Biochemist: The target is PNPL.19, from Nocardiopsis: MNSTVITSFGYRHPGGIPTNADLVVDLRHRLYNPPEDPKVRAAMVAATGLEEHVRAYVLATDGADEVISEILAAMDTLRAQKGRPLRVAIGCQGGRHRSVVIAAEVASATGATVVHRDVTLPVIR

The starting binder is an antibody Fv: VH: EVQLVESGGGLVQPGGSLRLSCAASGFTLSKYEMHWVRQAPGKGLEWVGWINTGSGETDYADSVKGRFTISADTSKNTAYLQMNSLRAEDTAVYYCARYFVLKFYWGQGTLVTVSS VL: DIQMTQSPSSLSASVGDRVTITCRASQDIFNMLAWYQQKPGKAPKLLIYSAVLLQSGVPSRFSGSGSGTDFTLTISSLQPEDFATYYCQQYFNHPYTFGQGTKVEIK

Folding the sequences together gives this model.
């Protein structure tokens, strides 16, 4: 049983960064890739990273594999240092797209539990 | 091997201009943030500013805002710091640094001396 | 702007000593803190990132601890090559800011 927890969140939400995180990953400036077509962009805003077409779009963004690889390497190092399950927080601006997708991928790769803190909350402008 | 090589430093008069280059090798610049940090002789480190090469967004320290401009040319895998209206207090070693998601990687620095 | 205050500004120590350097942020920066070593005429060398993660190639005598506002760099047994100036850096929000530095000198 793996009790490591990966929490996705949004920096715009008043809850801030999840407390007791052993590692905080800031995606506010990574993986920004709005669709060129305004209709597709609007559909993406309305959707979340829980939906397969959003997941596929985020993972196809240049740099996504490298982000995941760096998080996994840092988690391996930190787990060896602490000798216990980790609390990892992964954030983007809104907590609905990039952080949701990346947290899910990291959790899948490590057998960790994933918690999407802000994915169902209203969009904050 | 990841390398950042700054160049273009030298002696310049107050009020003058200078452009620094940060040539990247071993990685693709377009995936990263590029930062400039300076260190005046015998002093500590001061963040100058940043460009997100993915979005084109920039930000600057108040001490240089309006005078310095950061840009990147992804076809040359090079970031730039354009320095205008230079003052004596801009005299420093200027470092470029790469940030991706967890940590910074630093270049070796280039010296800018602003003096009459 | 987030202020970073290092303590002490300088210290004298002997080879083999345990050395601690502290860094305090004026607001919560969580674990978004790096430690650097700098020798005269050289670029800063990353030692610790994310407050506690040891950079590849850095000797295990270096360690980082803390989160939130209070952080510590520890050298468990000082070596001759460790005489340098050490800086902490927050990278939580712009402008990124550094501590004023701690010079570690031979006693």

Where does it sit?

Structural biologist: Numbering each chain sequentially, the heavy loops meet the target's H29, R30 and D62, and E66, V67 and E70 on a helix. The light chain covers target I17, D22 to V24, R28, and helical T77, L78 and Q81. Every structure and binding effect here is computed, not measured.

Biochemist: Assume light L53I and H94F are introduced. Is binding predicted to drop?

Structural biologist: No, it's predicted to rise, making this the current lead. Light I53 lies against target T77 and L78, as leucine did, and neither residue at light 94 makes steady contact. Heavy V101 gains target R30 and V67, while light F92 and N93 lose their hydrogen bonds to target R28. Neither substitution can be credited alone.

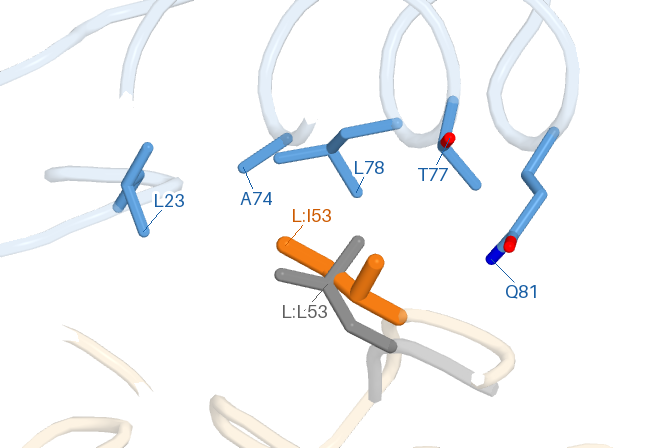
Light L53I near target T77 and L78, with the old side chain gray, the new one orange and target residues blue. Only one of the repeated predictions is pictured each time, with dashes for its possible hydrogen bonds; a bond that most other predictions lack is treated as absent in the text.

Biochemist: What consequence do light N31Y and M32N have?

Structural biologist: Predicted binding becomes weaker. Light 31 shifts its hydrogen bond from the backbone of target D22 to A21. Light N32 gives up methionine's contact with target V24 and only grazes D26, so a polar side chain may suit that greasy spot poorly.

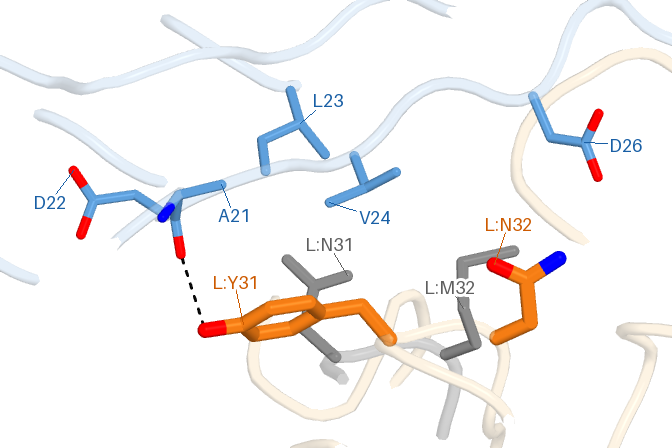
Light N31Y and M32N near target A21, D22, V24 and D26.

Biochemist: Claim: a mutant with heavy Y99V and light L54R binds about as well as the current lead. True or false?

Structural biologist: False; it's predicted to bind worse. Heavy 99 still just brushes target R30, and light 54 keeps its backbone hydrogen bond to target Q81. The cost may lie elsewhere, as heavy K31 loses its salt bridge to target D62.

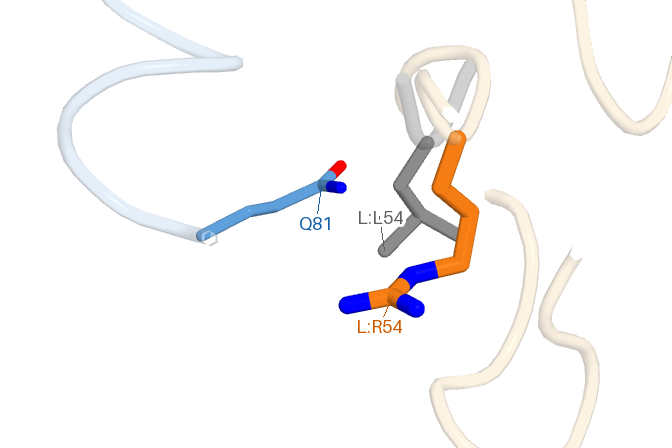
Light L54R beside target Q81.

Biochemist: Is the antibody a worse binder after light N31T and M32L?

Structural biologist: No, it's predicted to bind better, and becomes the current lead. Light T31 loses the hydrogen bond to target D22, and light L32 only skims target V24, so the contacts don't explain the gain. Position 32 does stay hydrophobic.

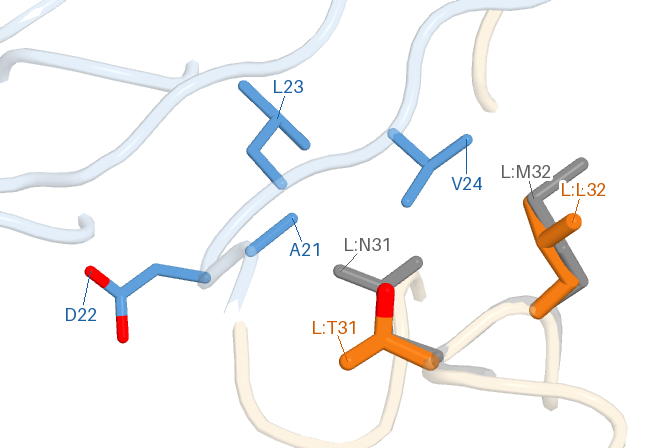
Light N31T and M32L beside target A21 to V24.

Biochemist: Describe the predicted effect of heavy E33H with L102R.

Structural biologist: Decline. It's large, and the mutant has no reliable placement on the target. Heavy E33 was grazing target H29 and R30, and heavy L102 rested against target E70. Arginine might seem to suit that acid, but its charge may be unwelcome among the hydrophobic residues nearby.

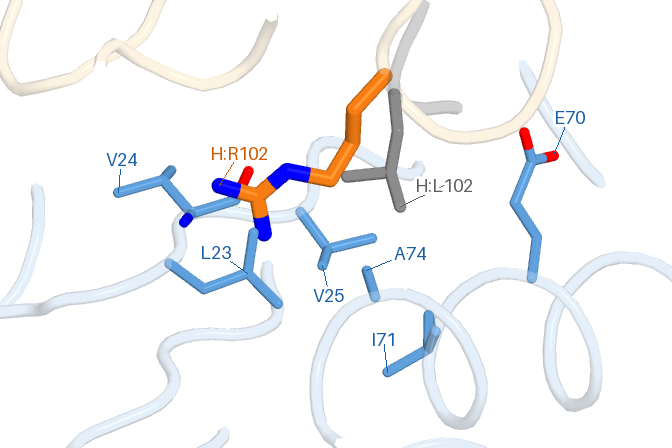
Heavy L102R, laid onto the earlier design's pose, near target V25, E70 and I71.

Biochemist: Suppose we introduce heavy Y32F and F100Y. Does predicted binding drop?

Structural biologist: Yes, it drops. Heavy 32 remains marginal at target R30. Heavy F100 lay against target R30, E66 and V67, whereas tyrosine meets E66 and E70. Perhaps the added hydroxyl pushes the ring away from the valine.

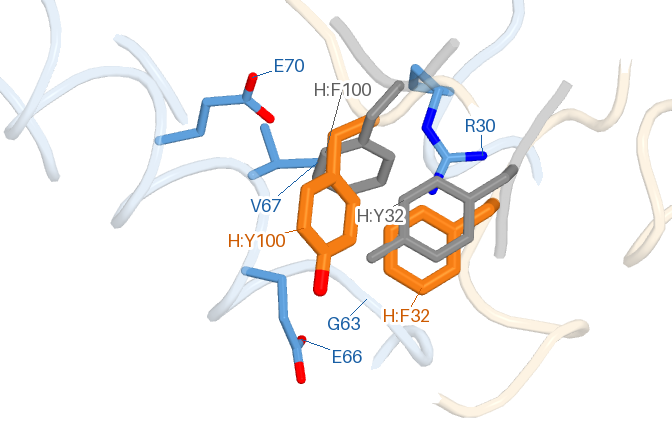
Heavy F100Y and Y32F near target R30, E66, V67 and E70.

Biochemist: What do heavy Y32L and light Y49W do to binding?

Structural biologist: It's predicted to become much weaker. Light W49, in the framework, presses on target A74, which tyrosine hardly reached. Heavy L32 loses its faint contact with target R30, and heavy K31 loses its salt bridges to target D62 and E66. The larger ring may shift the antibody, though either substitution could be responsible.

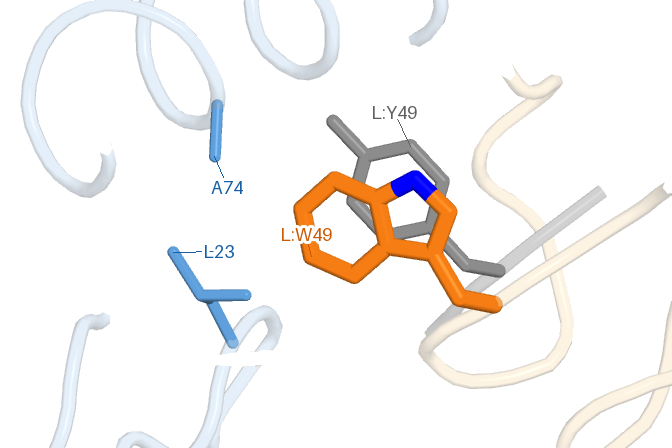
Light Y49W near target L23 and A74.

Biochemist: True or false: heavy Y32V with light F30W binds about as well as the current lead?

Structural biologist: False; predicted binding is far worse. Light W30 covers target I17, as phenylalanine did. Heavy V32 has no steady contact, and heavy K31 again loses its salt bridge to target D62. Heavy Y32 may support its loop, but it never changes alone in these mutants.

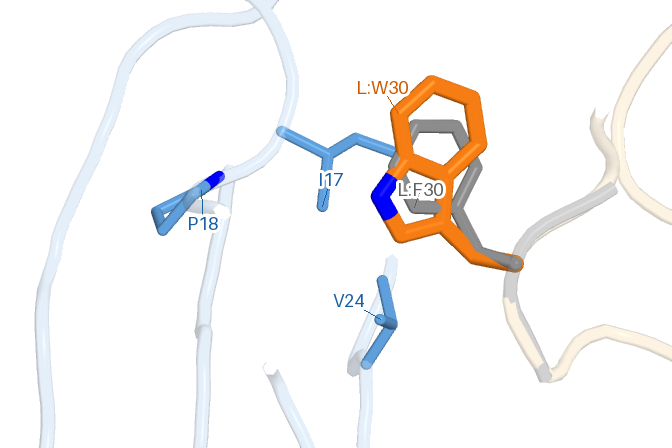
Light F30W near target I17, P18 and V24.

Biochemist: Do heavy Y99H and light F92L make a worse binder?

Structural biologist: No, it's predicted to bind about the same, so the current lead stays. Heavy 99 loses its backbone hydrogen bond to target R30, and light 92 leaves target I17. Light L92 and N93 gain hydrogen bonds to target R28, which may compensate.

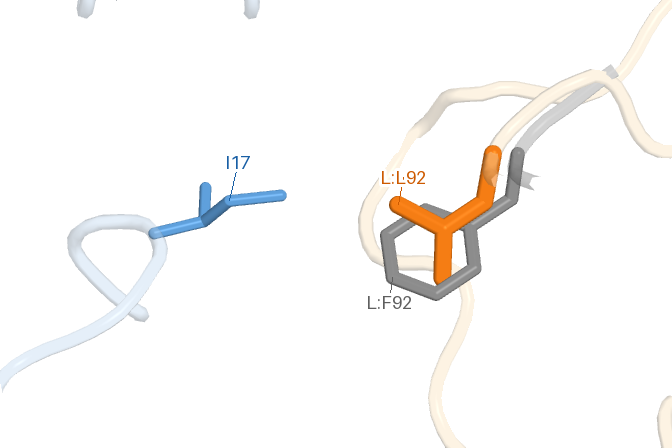
Light F92L near target I17.

Biochemist: What is predicted for heavy V101W with light F30V?

Structural biologist: Decline. It's steep, with no dependable bound arrangement. Heavy V101 was nestled against target R30, V67 and E70, where tryptophan may be too big. Shrinking light F30 could also weaken its hold on target I17.

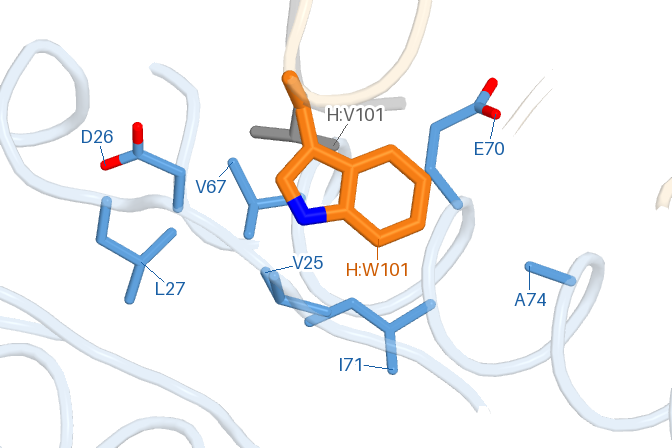
Heavy V101W near target V25, L27, V67 and E70.

Biochemist: Assume heavy Y99A and V101D go in. Is binding predicted to drop?

Structural biologist: Yes. Heavy A99 lacks the backbone hydrogen bond to target R30, and heavy D101 trades target R30, V67 and E70 for V25. A carboxylate probably fits badly among hydrophobic residues and near the negative E70.

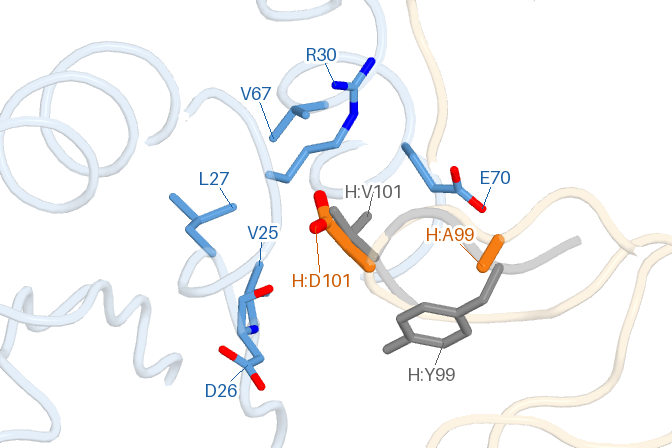
Heavy V101D and Y99A near target V25, R30, V67 and E70.

Biochemist: What consequence do light L32V and V52L have?

Structural biologist: Essentially none is predicted, and neither is carried forward. Light V32 sits closer against target V24. Light L52 adds target L78 and keeps the backbone hydrogen bond to Q81. These modest hydrophobic swaps seem tolerated, but the extra contact brings no clear gain.

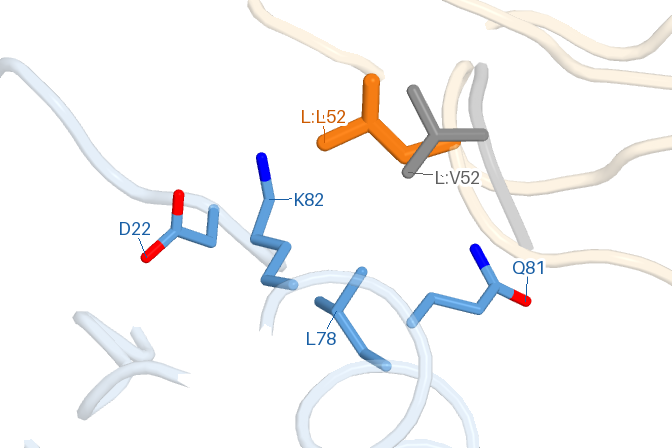
Light V52L near target L78 and Q81.

Biochemist: Claim: light Y49W with L54R leaves binding about level. True or false?

Structural biologist: False; it's predicted to be far worse. Light W49 again presses on target A74, light R54 retains the backbone bond to target Q81, and heavy F100 replaces V101 against target E70. Both mutants carrying W49 fall sharply, suggesting crowding, though R54 also appears in an earlier decline.

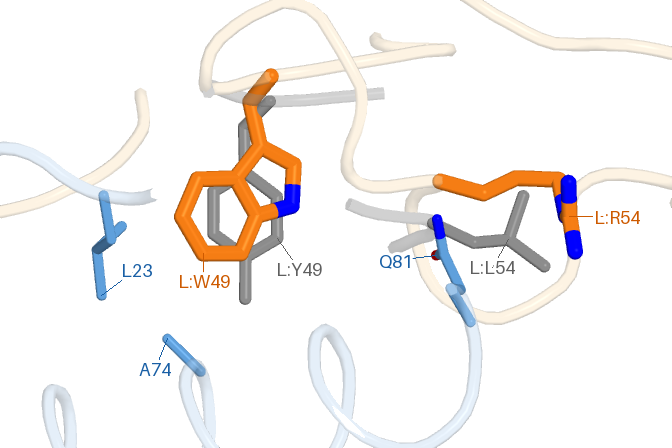
Light L54R and Y49W near target L23, A74 and Q81.

Biochemist: Is it a worse binder after heavy E33N and F100A?

Structural biologist: No, it's predicted to bind better, and becomes the current lead. Heavy N33 hydrogen bonds to the backbone of target H29, which glutamate only grazed. Heavy A100 gives up the ring's contacts with target R30, E66 and V67, but its backbone hydrogen bonds to R30. Heavy S30 gains a bond to target D62, while heavy N52 loses its bonds to target H29 and R30, and heavy K31 its salt bridge to target E66. Smaller side chains may let the loops settle closer, though the credit is shared.

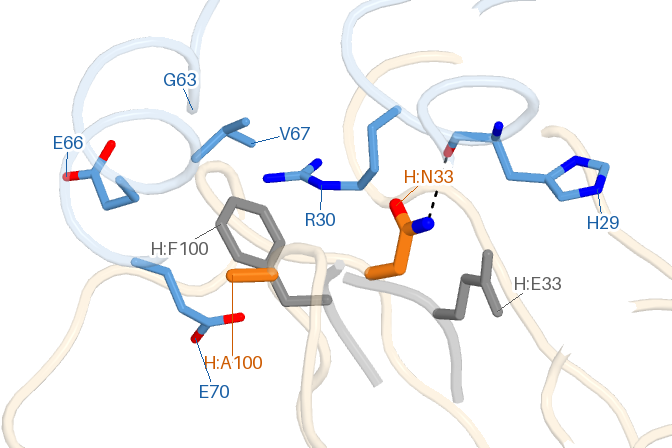
Heavy F100A and E33N near target H29, R30, E66 and V67.

Biochemist: A verdict on the predicted effect of heavy S30H with V101I?

Structural biologist: None. Binding is modelled as about level, so the current lead stays. Heavy H30 keeps serine's hydrogen bond to target D62. Heavy I101 holds target V67 and E70, loses I71, and reaches V25, L27 and R30. The site appears to accept a slightly larger aliphatic residue.

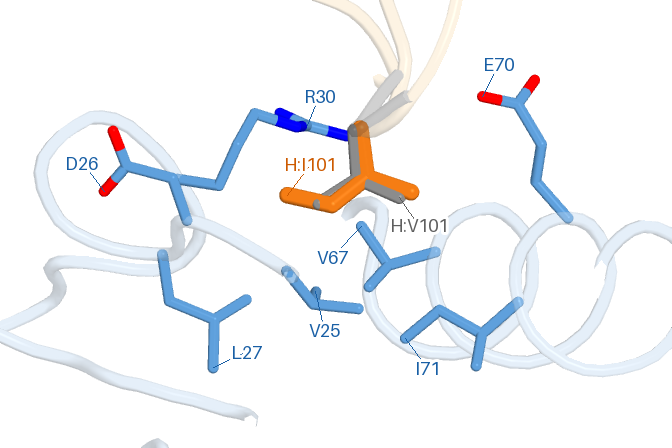
Heavy V101I near target V25, L27, V67, E70 and I71.

Biochemist: Which design is best overall?

Structural biologist: The one with heavy E33N and F100A, and light N31T, M32L, L53I and H94F. It's predicted to bind far better than the start, with a confidently modelled interface: VH: EVQLVESGGGLVQPGGSLRLSCAASGFTLSKYNMHWVRQAPGKGLEWVGWINTGSGETDYADSVKGRFTISADTSKNTAYLQMNSLRAEDTAVYYCARYAVLKFYWGQGTLVTVSS VL: DIQMTQSPSSLSASVGDRVTITCRASQDIFTLLAWYQQKPGKAPKLLIYSAVILQSGVPSRFSGSGSGTDFTLTISSLQPEDFATYYCQQYFNFPYTFGQGTKVEIK

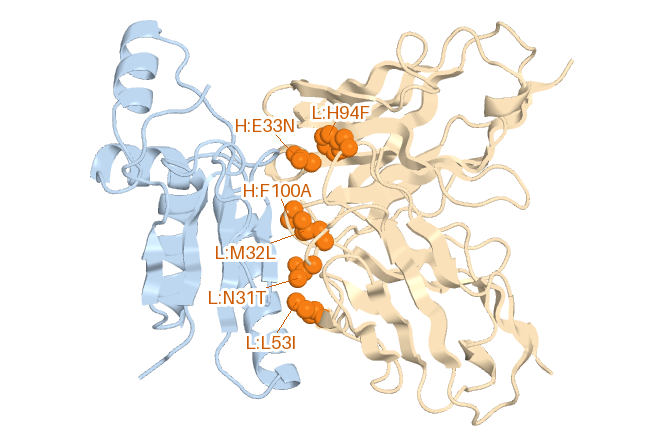
The final complex, with the target pale blue, the binder pale orange and side chains that differ from the start as orange spheres.

Biochemist: So what does this target want from a binder?

Structural biologist: At target H29 and R30, the predictions favor hydrogen bonds from a compact polar heavy N33 and the backbones of heavy K31 and a small A100, with heavy W50 and light F94 against the histidine. Target D62 pairs with the positive heavy K31 and a donor at heavy 30. Aliphatic heavy V101 and L102 fill the patch around target V25, V67 and I71, their backbones bonding to E70.

On the light chain, they favor hydrophobic F30 and F92 over target I17, an aliphatic residue at 32, and I53 against target A74, T77 and L78. Light T31 hydrogen bonds to the backbone of target V24, light 92 and 93 to target R28, and the backbones of light 52 and 54 to target Q81.

The predictions disfavor tryptophan or aspartate at heavy 101, arginine at heavy 102 or light 54, tryptophan at light 49, and replacing heavy Y32 or light F30. Each was tried only alongside another substitution, so those cautions are inferences.